Design review of an antibody Fv against a bacterial pyridoxamine 5'-phosphate oxidase N-terminal domain-containing protein

The site on this bacterial protein, which contains a pyridoxamine 5'-phosphate oxidase N-terminal domain, posed a problem of mixed chemistry. Leucines and phenylalanines lay among lysine and glutamate side chains on a helical surface, followed by a histidine-bearing loop. A binder had to cover the greasy parts without stranding the neighbouring charges away from water or a partner. All structures and binding changes described here were computed, and none was observed in an experiment.

Target sequence: MMNEQVKKILENNLWEAATVCSKGFPNVVPVGFKAVLDDGRLAIGDVFLKQTLENIEANHRIAISAFDPKTTEGYQIKGRADYVTDGPVVEKFKALAEELFHGACTTKGAVIITPEKIVVTTPGPDNKKILPLE

Starting design: VH: QVQLKQSDAELVKPGASVKISCKASGYTVNDIFIHWVKQKPEQGLDWIGYILNDFNMLKYNEKFKDKVTLTADKSSSTASMHLNSLTSEDSAVYFCKRFRDGQDYWGQGTTLTVSS VL: DILMTQSHKFMSTSVGDRVSITCKASQDVSNAFAWYQQKPGRSPKVLIYSASTRATGVPDRFTGSGSGTDFTLTISNVQSEDLTDYFCQQFVHRQPTFGVGTKLELK

Predicted complex (target, then binder):
């Protein structure tokens, strides 16, 4: 399980989502439709994803970067990404889109991220430390 | 069907803190998704922020981020707004609201008066 | 921040007339746009969302049009209960913002 400080940074800050295509070319996009799930997985609502989804479908790899711009505290979460088009997470993102956009756009699905590695990116003595997932 | 009932009007001194509550009823899903809006007399509306308890998502208008704390208690279906360090500029009517199924729902408003 | 400008703070009309209230966004908001009505002492009520979709229970005399930056609320056959305040709102990726309102008064 993700420790509470990592969860706090992820919940309170924008994420940059990095993926790679089959030829190894990176893609990085900012993501605001995002959540930390109760079981420690991460989720991204699909409103405008294109290249990110193509990359995930090809290799299931993703990295998430988030940091607090005031304190510079930050983490990188690397893991497996799977795309789903139904279920309770997708329905929650659809509800969020309805509340925010009043039907102007909606969520087609969600990227579910299973963390495999959490790296401290905070400048200082803990930089590059790998955090336990338990 | 959906009803949002807000706490009563408050008269408070400058420097104090206050909590305004918004209780949701009339629907079968216990998710709390509430926007908060400020309206001063003869003025427009200012969006304060929202809370979605189920995803632990919060969003604040930067104008209010140091003034306001939003919380939600799913067991009581209640969203709350805490305002700190009150000044006369905080005197206003505060509304909670949500939008669902092509219709919005607003609380009745809570009048906050900050007076010495 | 996206500024929502309602060019007329007050507009005069008569019962039975057709009136159009305008709102301009400082940036393209596509159709992430709503119109609200507020009667004195009451909470606001959405009339139109997604720029042109009437909310549940809103009479057919209310019509929303426009997209991008220029939006119009048209009230045909104005009724006495329509002589109140109207606000526009955008809700694109940035924080939602409202216009300052237009008060519709009896001519």
């Amino acid at each position: 399980m993700m420790n509470e400080q990592v969860k706090k940074i992820l919940e309170n800050n924008l994420w940059e989502a990095a993926t790679v295509c089959s030829k190894g070319f990176p893609n990085v996009v900012p993501v605001g439709f995002k959540a930390v799930l109760d079981d420690g997985r991460l989720a991204i609502g699909d409103v405008f994803l294109k290249q990110t989804l193509e990359n995930i479908e090809a290799n299931h790899r993703i990295a998430i970067s988030a940091f607090d711009p005031k304190t510079t505290e930050g983490y990188q979460i690397k893991g497996r990404a799977d795309y789903v088009t139904d279920g309770p997470v997708v329905e929650k993102f659809k509800a969020l889109a309805e509340e925010l956009f009043h039907g102007a756009c909606t969520t087609k699905g969600a990227v579910i991220i299973t963390p495999e590695k959490i790296v401290v990116t905070t400048p200082g003595p803990d930089n590059k430390k790998i955090l336990p997932l338990e | 069907q959906v009803q949002l009932k807000q706490s009563d009007a408050e008269l408070v001194k400058p420097g104090a803190s206050v909590k305004i509550s918004c209780k949701a009823s009339g629907y079968t899903v216990n998710d709390i998704f509430i926007h908060w809006v400020k309206q001063k007399p003869e003025q427009g509306l200012d969006w304060i922020g929202y809370i979605l308890n189920d995803f632990n998502m919060l969003k604040y208008n930067e104008k209010f981020k140091d003034k306001v704390t939003l919380t939600a208690d799913k067991s009581s279906s209640t969203a709350s707004m805490h305002l700190n360090s009150l000044t006369s500029e905080d005197s206003a009517v505060y509304f909670c609201k949500r939008f669902r199924d092509g219709q919005d729902y607003w609380g009745q408003g809570t009048t906050l008066t900050v007076s010495s | 921040d996206i500024l929502m400008t309602q060019s007329h703070k007050f507009m005069s009309t008569s019962v039975g007339d057709r009136v159009s209230i305008t709102c301009k966004a400082s940036q393209d908001v596509s159709n992430a746009f709503a119109w609200y009505q507020q009667k004195p002492g009451r909470s606001p009520k959405v009339l139109i969302y997604s720029a042109s979709t009437r909310a549940t229970g809103v009479p057919d005399r209310f019509t929303g049009s426009g997209s991008g930056t220029d939006f119009t609320l048209t009230i045909s056959n104005v009724q006495s209960e329509d002589l109140t305040d109207y606000f526009c709102q955008q809700f694109v990726h940035r924080q939602p913002t409202f216009g300052v309102g237009t008060k519709l008064e009896l001519k």

Residues are numbered sequentially along each chain, without an antibody numbering scheme. Each trial was made on the best design so far, called the incumbent, and compared with it.

Trial 1 introduced heavy-chain Phe33Glu in CDR-H1, where the phenylalanine had rested against target Leu96 and Glu99. Carrying this mutation, the binder was predicted to hold the target more weakly than the incumbent did. The variant could not be placed reliably, so its contacts were unknown. The glutamate probably cost nonpolar cover for the leucine and brought a negative charge close to another. The starting design remained the incumbent.

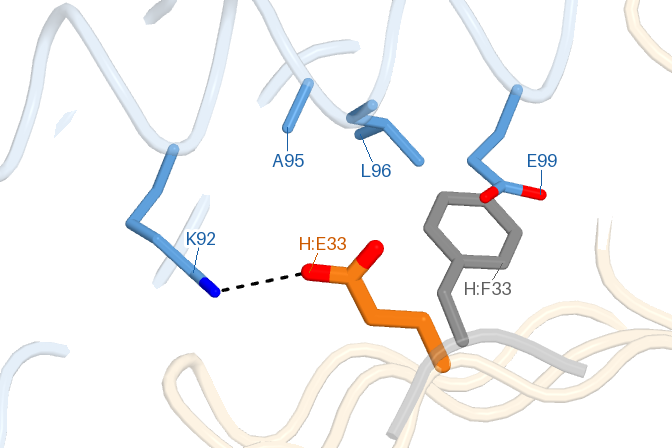
Heavy-chain Phe33Glu near target Lys92, Ala95, Leu96 and Glu99, with the old side chain gray, the new one orange and target residues blue. Dashes in these pictures mark polar contacts in a single prediction; the discussion ignores those that don't recur across predictions.

Trial 2 paired heavy-chain Asp54Ser in CDR-H2 with heavy-chain Phe99Thr in CDR-H3. The aspartate had formed a salt bridge with target Lys92, while the phenylalanine had touched target Glu98 and His102 and made a backbone hydrogen bond to target Glu99. The computed call was worse, and the pair was dropped. Again no trustworthy arrangement emerged. Losing either the charge or the broad aromatic surface could have been responsible.

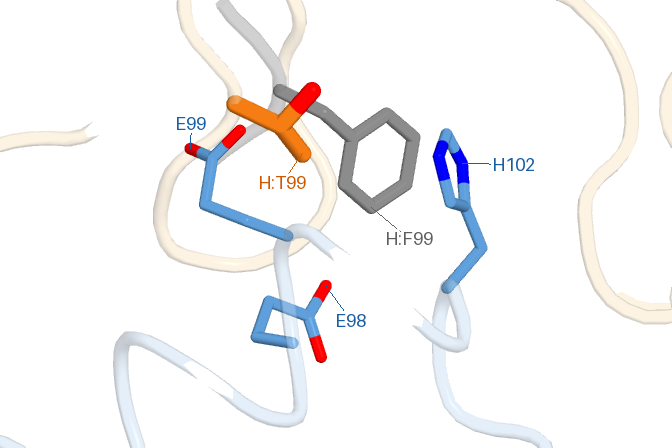
Heavy-chain Phe99Thr beside target Glu98, Glu99 and His102.

Trial 3 made heavy-chain Leu52Tyr in CDR-H2, replacing a leucine with no lasting target contact. According to the structural model, the mutation increased binding, and the variant became the incumbent. The tyrosine lay against target Leu96, suggesting that the longer, flatter side chain covered nonpolar surface the leucine had not reached. The gain came despite the loss of a salt bridge between heavy-chain Asp31 and target Lys92.

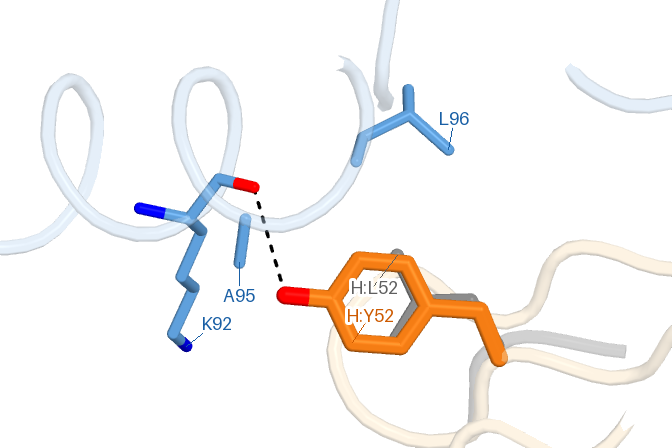
Heavy-chain Leu52Tyr with target Lys92, Ala95 and Leu96.

Trial 4 combined light-chain Ala32Gly in CDR-L1 with light-chain Tyr49Phe in the framework. The alanine had grazed target Ala104, and the tyrosine had leaned on target His102. Against the incumbent, predicted binding was roughly a tie, and neither mutation was kept. The glycine made no regular contact, while the phenylalanine still met His102. Neither the alanine's methyl group nor the tyrosine's hydroxyl seemed to have been contributing much.

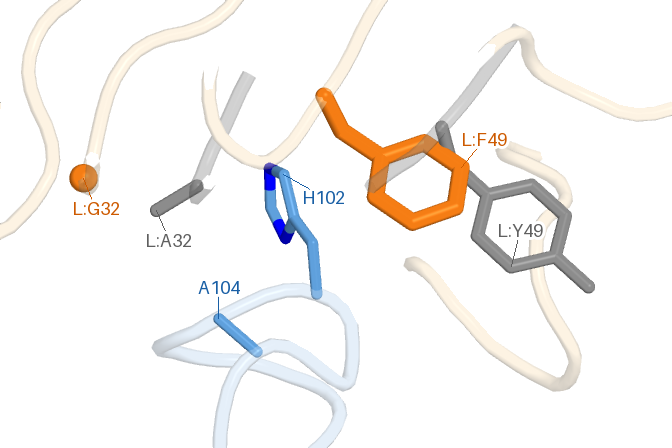
Light-chain Tyr49Phe and Ala32Gly with target His102 and Ala104.

Trial 5 tested heavy-chain Gln103Leu in CDR-H3 with light-chain Ala32Leu. The glutamine had not engaged the target, and the alanine had only brushed target Ala104. With these mutations, the binder was expected to bind much as before, so the incumbent stayed. Heavy-chain Leu103 remained out of contact, but light-chain Leu32 reached target Phe101 and Ala104, and heavy-chain Asn56 gained a hydrogen bond to target Glu11. The contacts did not explain why these additions brought no benefit.

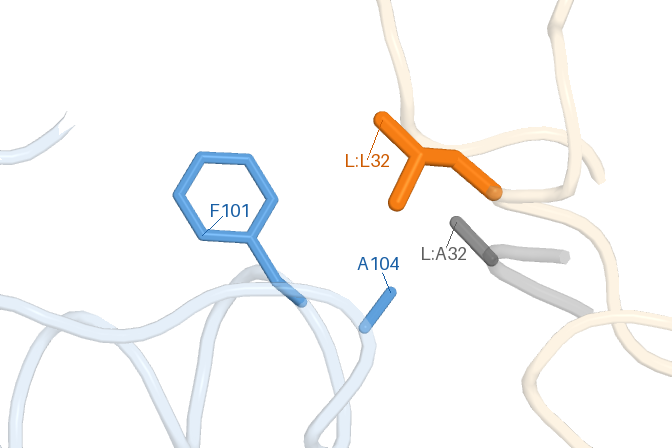
Light-chain Ala32Leu beside target Phe101 and Ala104.

Trial 6 brought together heavy-chain Asp54Thr and Phe99Tyr. By then the aspartate only skimmed target Lys92, while the phenylalanine touched target His102 and kept its backbone hydrogen bond to target Glu99. The variant's predicted interaction was far weaker than the incumbent's, and it was discarded. Its position on the target was uncertain. The added hydroxyl may have been hard to accommodate, or the branched, uncharged threonine may have disturbed CDR-H2. Both trials that replaced heavy-chain Asp54 had also replaced Phe99, so neither isolated a cause.

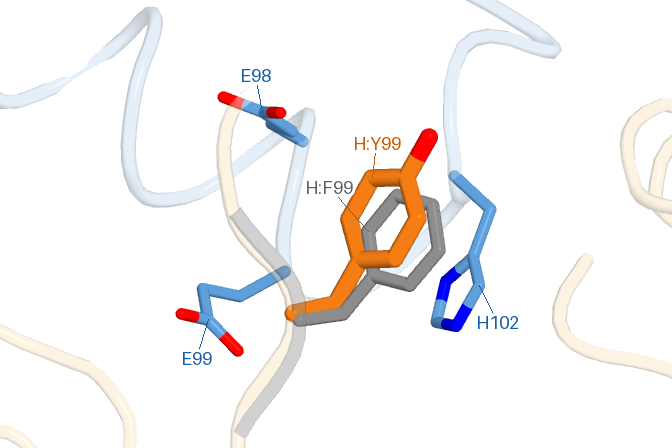
Heavy-chain Phe99Tyr, laid onto the earlier design's pose, with target Glu98, Glu99 and His102.

Trial 7 made heavy-chain Phe99Trp alone, exchanging the ring that sat against target His102. The modelled call was no real difference, and the phenylalanine was retained. The tryptophan preserved the backbone hydrogen bond to target Glu99, touched target Glu98, Glu99 and His102, and added a hydrogen bond to Glu98. Heavy-chain His35 also came against target Glu99. A larger ring evidently fitted, making bulk alone an unlikely explanation for trial 6. The new hydrogen bond may merely have replaced one to water.

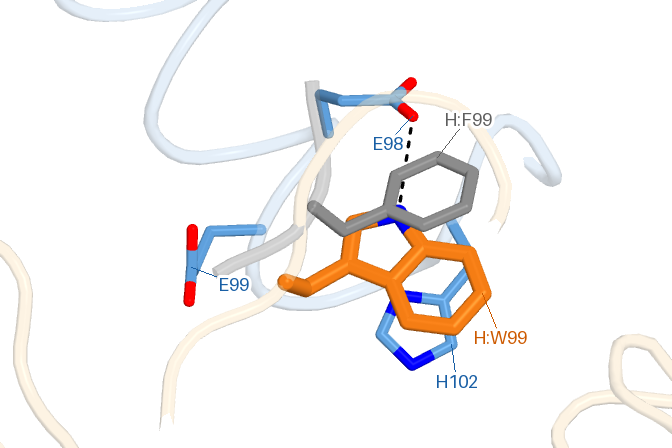
Heavy-chain Phe99Trp among target Glu98, Glu99 and His102.

Trial 8 joined heavy-chain Arg98His in CDR-H3 to light-chain Ala32Ser. The arginine had formed a salt bridge with target Glu99, and the alanine had been in marginal contact with target Ala104. In the model, the pair decreased binding sharply, and it was set aside. No dependable structure of the complex was obtained. Since light-chain position 32 had accepted both glycine and leucine in earlier pairs, the arginine was the likelier loss: histidine is shorter and mostly uncharged at neutral pH, making it a poor substitute opposite a glutamate.

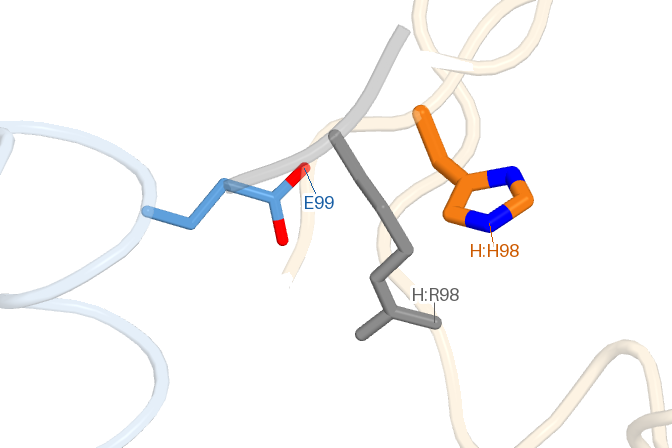
Heavy-chain Arg98His opposite target Glu99.

Trial 9 combined heavy-chain Ile34Ala in CDR-H1 with light-chain Val92Ala in CDR-L3. The isoleucine had made no persistent target contact, and the valine had just reached target Phe101. The predicted comparison gave a large advantage to the variant, which became the incumbent. Neither alanine engaged the target, but heavy-chain His35 gained a hydrogen bond to the backbone of target Glu99, and heavy-chain Asn56 gained one to target Glu11. Smaller side chains may have let the loops settle differently. That was a tentative reading, since the Asn56 bond had also appeared without benefit in trial 5, and neither mutation was tested alone.

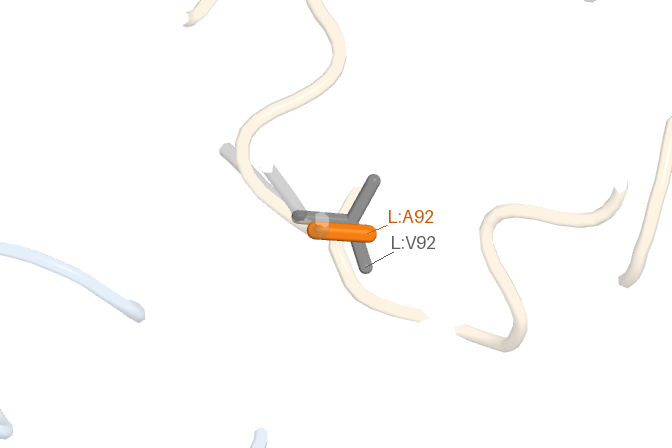
Light-chain Val92Ala, with no target residue close enough to be drawn.

Trial 10 changed adjacent light-chain residues through Tyr49Thr and, in CDR-L2, Ser50Leu. The tyrosine had lain against target His102, and the serine had hydrogen-bonded to that residue's backbone. With this pair, the binder was predicted to bind more avidly, and both mutations were carried forward. The roles had in effect been exchanged: the threonine now hydrogen-bonded to His102, while the leucine covered target His102 and Ala104. A small polar group beside a nonpolar one, in this order, apparently suited the loop, although the credit could not be divided.

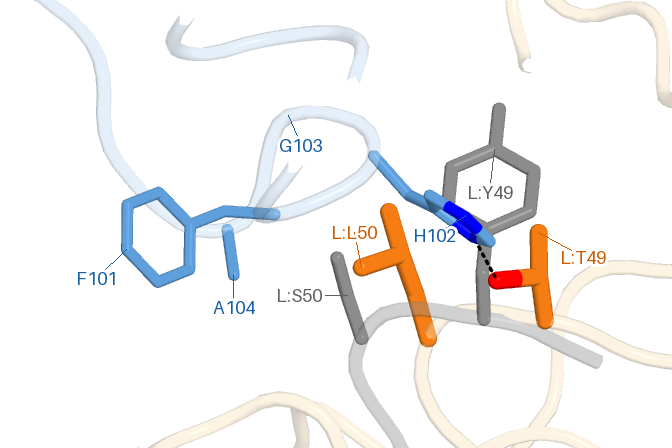
Light-chain Ser50Leu and Tyr49Thr against target Phe101, His102, Gly103 and Ala104.

Trial 11 made heavy-chain Tyr50Phe and Leu58Arg, both in CDR-H2. The tyrosine had pressed against target Leu96 and Leu100, whereas the leucine had been away from the interface. The computed interaction was stronger than the incumbent's, and the variant took its place. The phenylalanine kept the same leucine contacts, and the arginine found no regular target partner. Removing a hydroxyl from a greasy patch could have helped, as could adding positive charge to a binder facing an acidic site, but the contacts did not settle the matter.

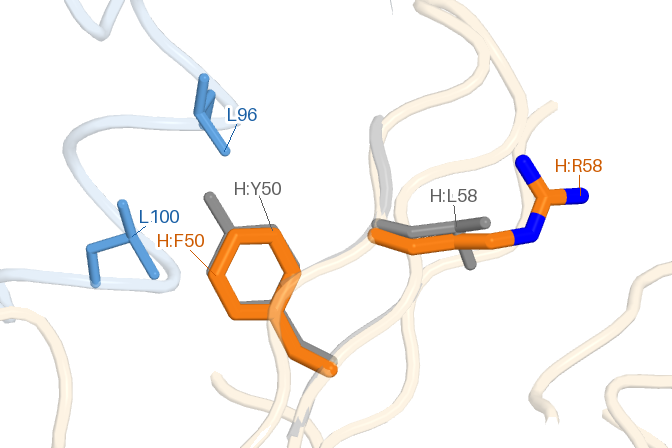
Heavy-chain Tyr50Phe and Leu58Arg with target Leu96 and Leu100.

Trial 12 paired heavy-chain Phe33Leu with light-chain Leu50Phe. The phenylalanine had rested on target Glu99, and the leucine on target His102 and Ala104. The predicted call was far worse, and the incumbent stood. Both replacements touched the same residues as their predecessors, but their surroundings changed. Heavy-chain Arg98 lost its salt bridge to target Glu99, heavy-chain His35 traded its bond to that glutamate's backbone for a different hydrogen bond to the residue, and heavy-chain Phe50 shifted from target Leu100 toward Glu99. This rearrangement probably accounted for the loss. Heavy-chain position 33 was closer to it, though either mutation could have contributed.

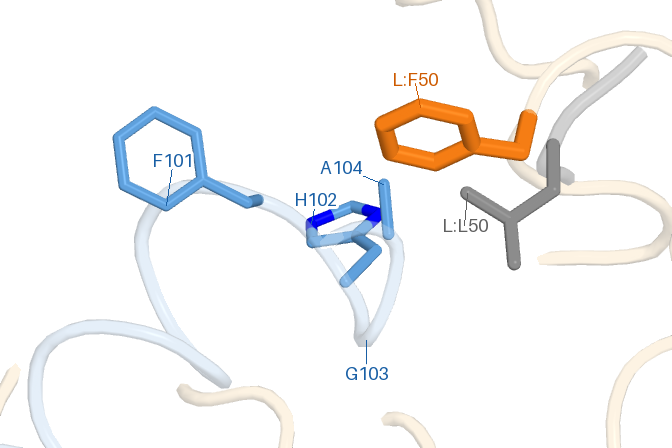
Light-chain Leu50Phe beside target Phe101, His102, Gly103 and Ala104.

Trial 13 combined heavy-chain Phe55Trp in CDR-H2 with light-chain Leu50Gln. The phenylalanine had nestled among target Ala35, Lys92 and Phe93, and the leucine had covered target His102 and Ala104. According to the model, binding decreased, and neither mutation was adopted. The tryptophan extended to target Leu37 and Val89, while the glutamine hydrogen-bonded to the backbone of target His102 and touched Gly103 and Ala104. Heavy-chain Phe33 regained target Leu96, but heavy-chain Tyr52 lost a hydrogen bond it had by then formed to the backbone of target Lys92. The bigger ring may have displaced CDR-H2, or the polar glutamine may have covered the target loop less favorably than leucine.

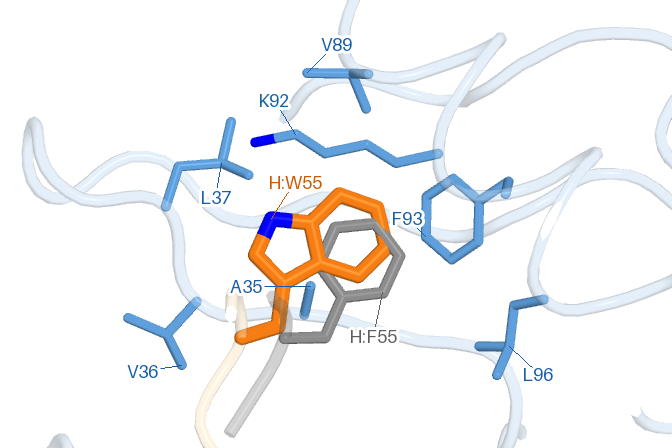
Heavy-chain Phe55Trp among target Ala35, Val36, Leu37, Val89, Lys92, Phe93 and Leu96.

Trial 14 made heavy-chain Phe33His and Arg98Tyr. Both original residues had met target Glu99, the phenylalanine by close contact and the arginine by a salt bridge. In predicted binding the advantage went to the incumbent, which was kept. The histidine touched and hydrogen-bonded to Glu99, but the tyrosine scarcely reached it. Heavy-chain Arg100 also lost its salt bridge to that glutamate, heavy-chain Gly102 lost a backbone hydrogen bond to target Glu98, and heavy-chain His35 again switched away from the backbone of target Glu99. Neutral hydrogen bonds seemed unable to make up for the lost charge pairing.

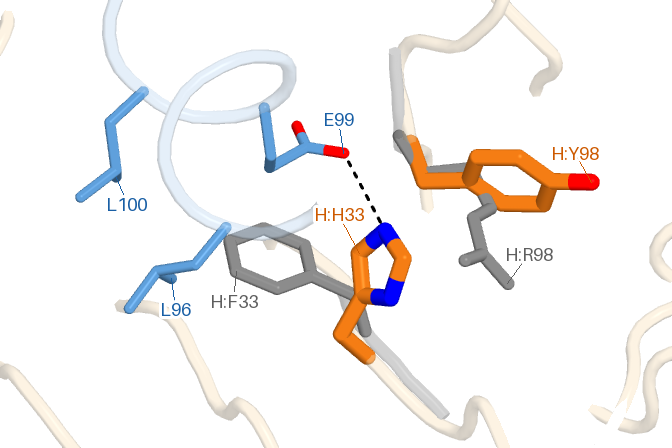
Heavy-chain Phe33His and Arg98Tyr with target Leu96, Glu99 and Leu100.

The best design overall came from trial 11. It carried heavy-chain Ile34Ala, Tyr50Phe, Leu52Tyr and Leu58Arg with light-chain Tyr49Thr, Ser50Leu and Val92Ala. It was predicted to bind far better than the starting design, and its interface was modelled with confidence.

Final design: VH: QVQLKQSDAELVKPGASVKISCKASGYTVNDIFAHWVKQKPEQGLDWIGFIYNDFNMRKYNEKFKDKVTLTADKSSSTASMHLNSLTSEDSAVYFCKRFRDGQDYWGQGTTLTVSS VL: DILMTQSHKFMSTSVGDRVSITCKASQDVSNAFAWYQQKPGRSPKVLITLASTRATGVPDRFTGSGSGTDFTLTISNVQSEDLTDYFCQQFAHRQPTFGVGTKLELK

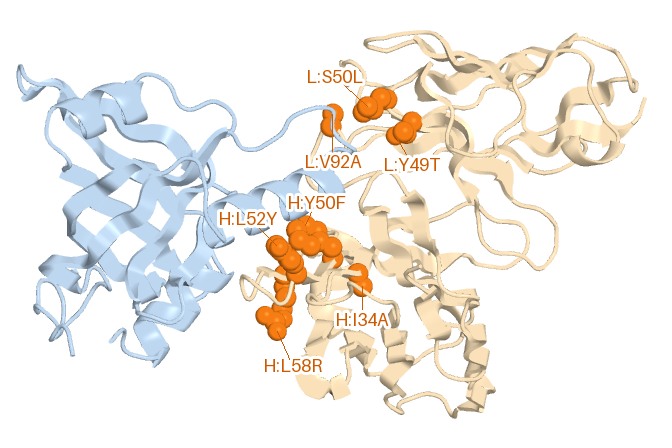
The whole final complex, with the target pale blue, the binder pale orange and side chains that differ from the start as orange spheres.

The predictions favored a binder that surrounded target Glu99 with positive charge from heavy-chain Arg98 and Arg100, a phenylalanine at heavy-chain position 33 and a hydrogen bond from heavy-chain His35 to its backbone, while the CDR-H3 backbone held target Glu98. They favored aromatic cover for target Leu96 and Leu100 from heavy-chain Phe50 and Tyr52, with heavy-chain Phe55 against target Ala35, Lys92 and Phe93. Around target His102, they favored phenylalanine or tryptophan at heavy-chain position 99, a small hydrogen-bonding side chain at light-chain position 49 and leucine at light-chain position 50, with light-chain Phe91 covering target Phe101. Alanines at heavy-chain position 34 and light-chain position 92 were favored as a pair, and light-chain position 32 appeared permissive.

The clearest thing to avoid was an acid at heavy-chain position 33. Every variant that replaced heavy-chain Phe33, Asp54, Phe55 or Arg98, or light-chain Leu50, also had weaker predicted binding, although most of that evidence came from paired mutations. Extra contacts alone did not reliably help, and the predictions favored keeping the network around target Glu99 intact.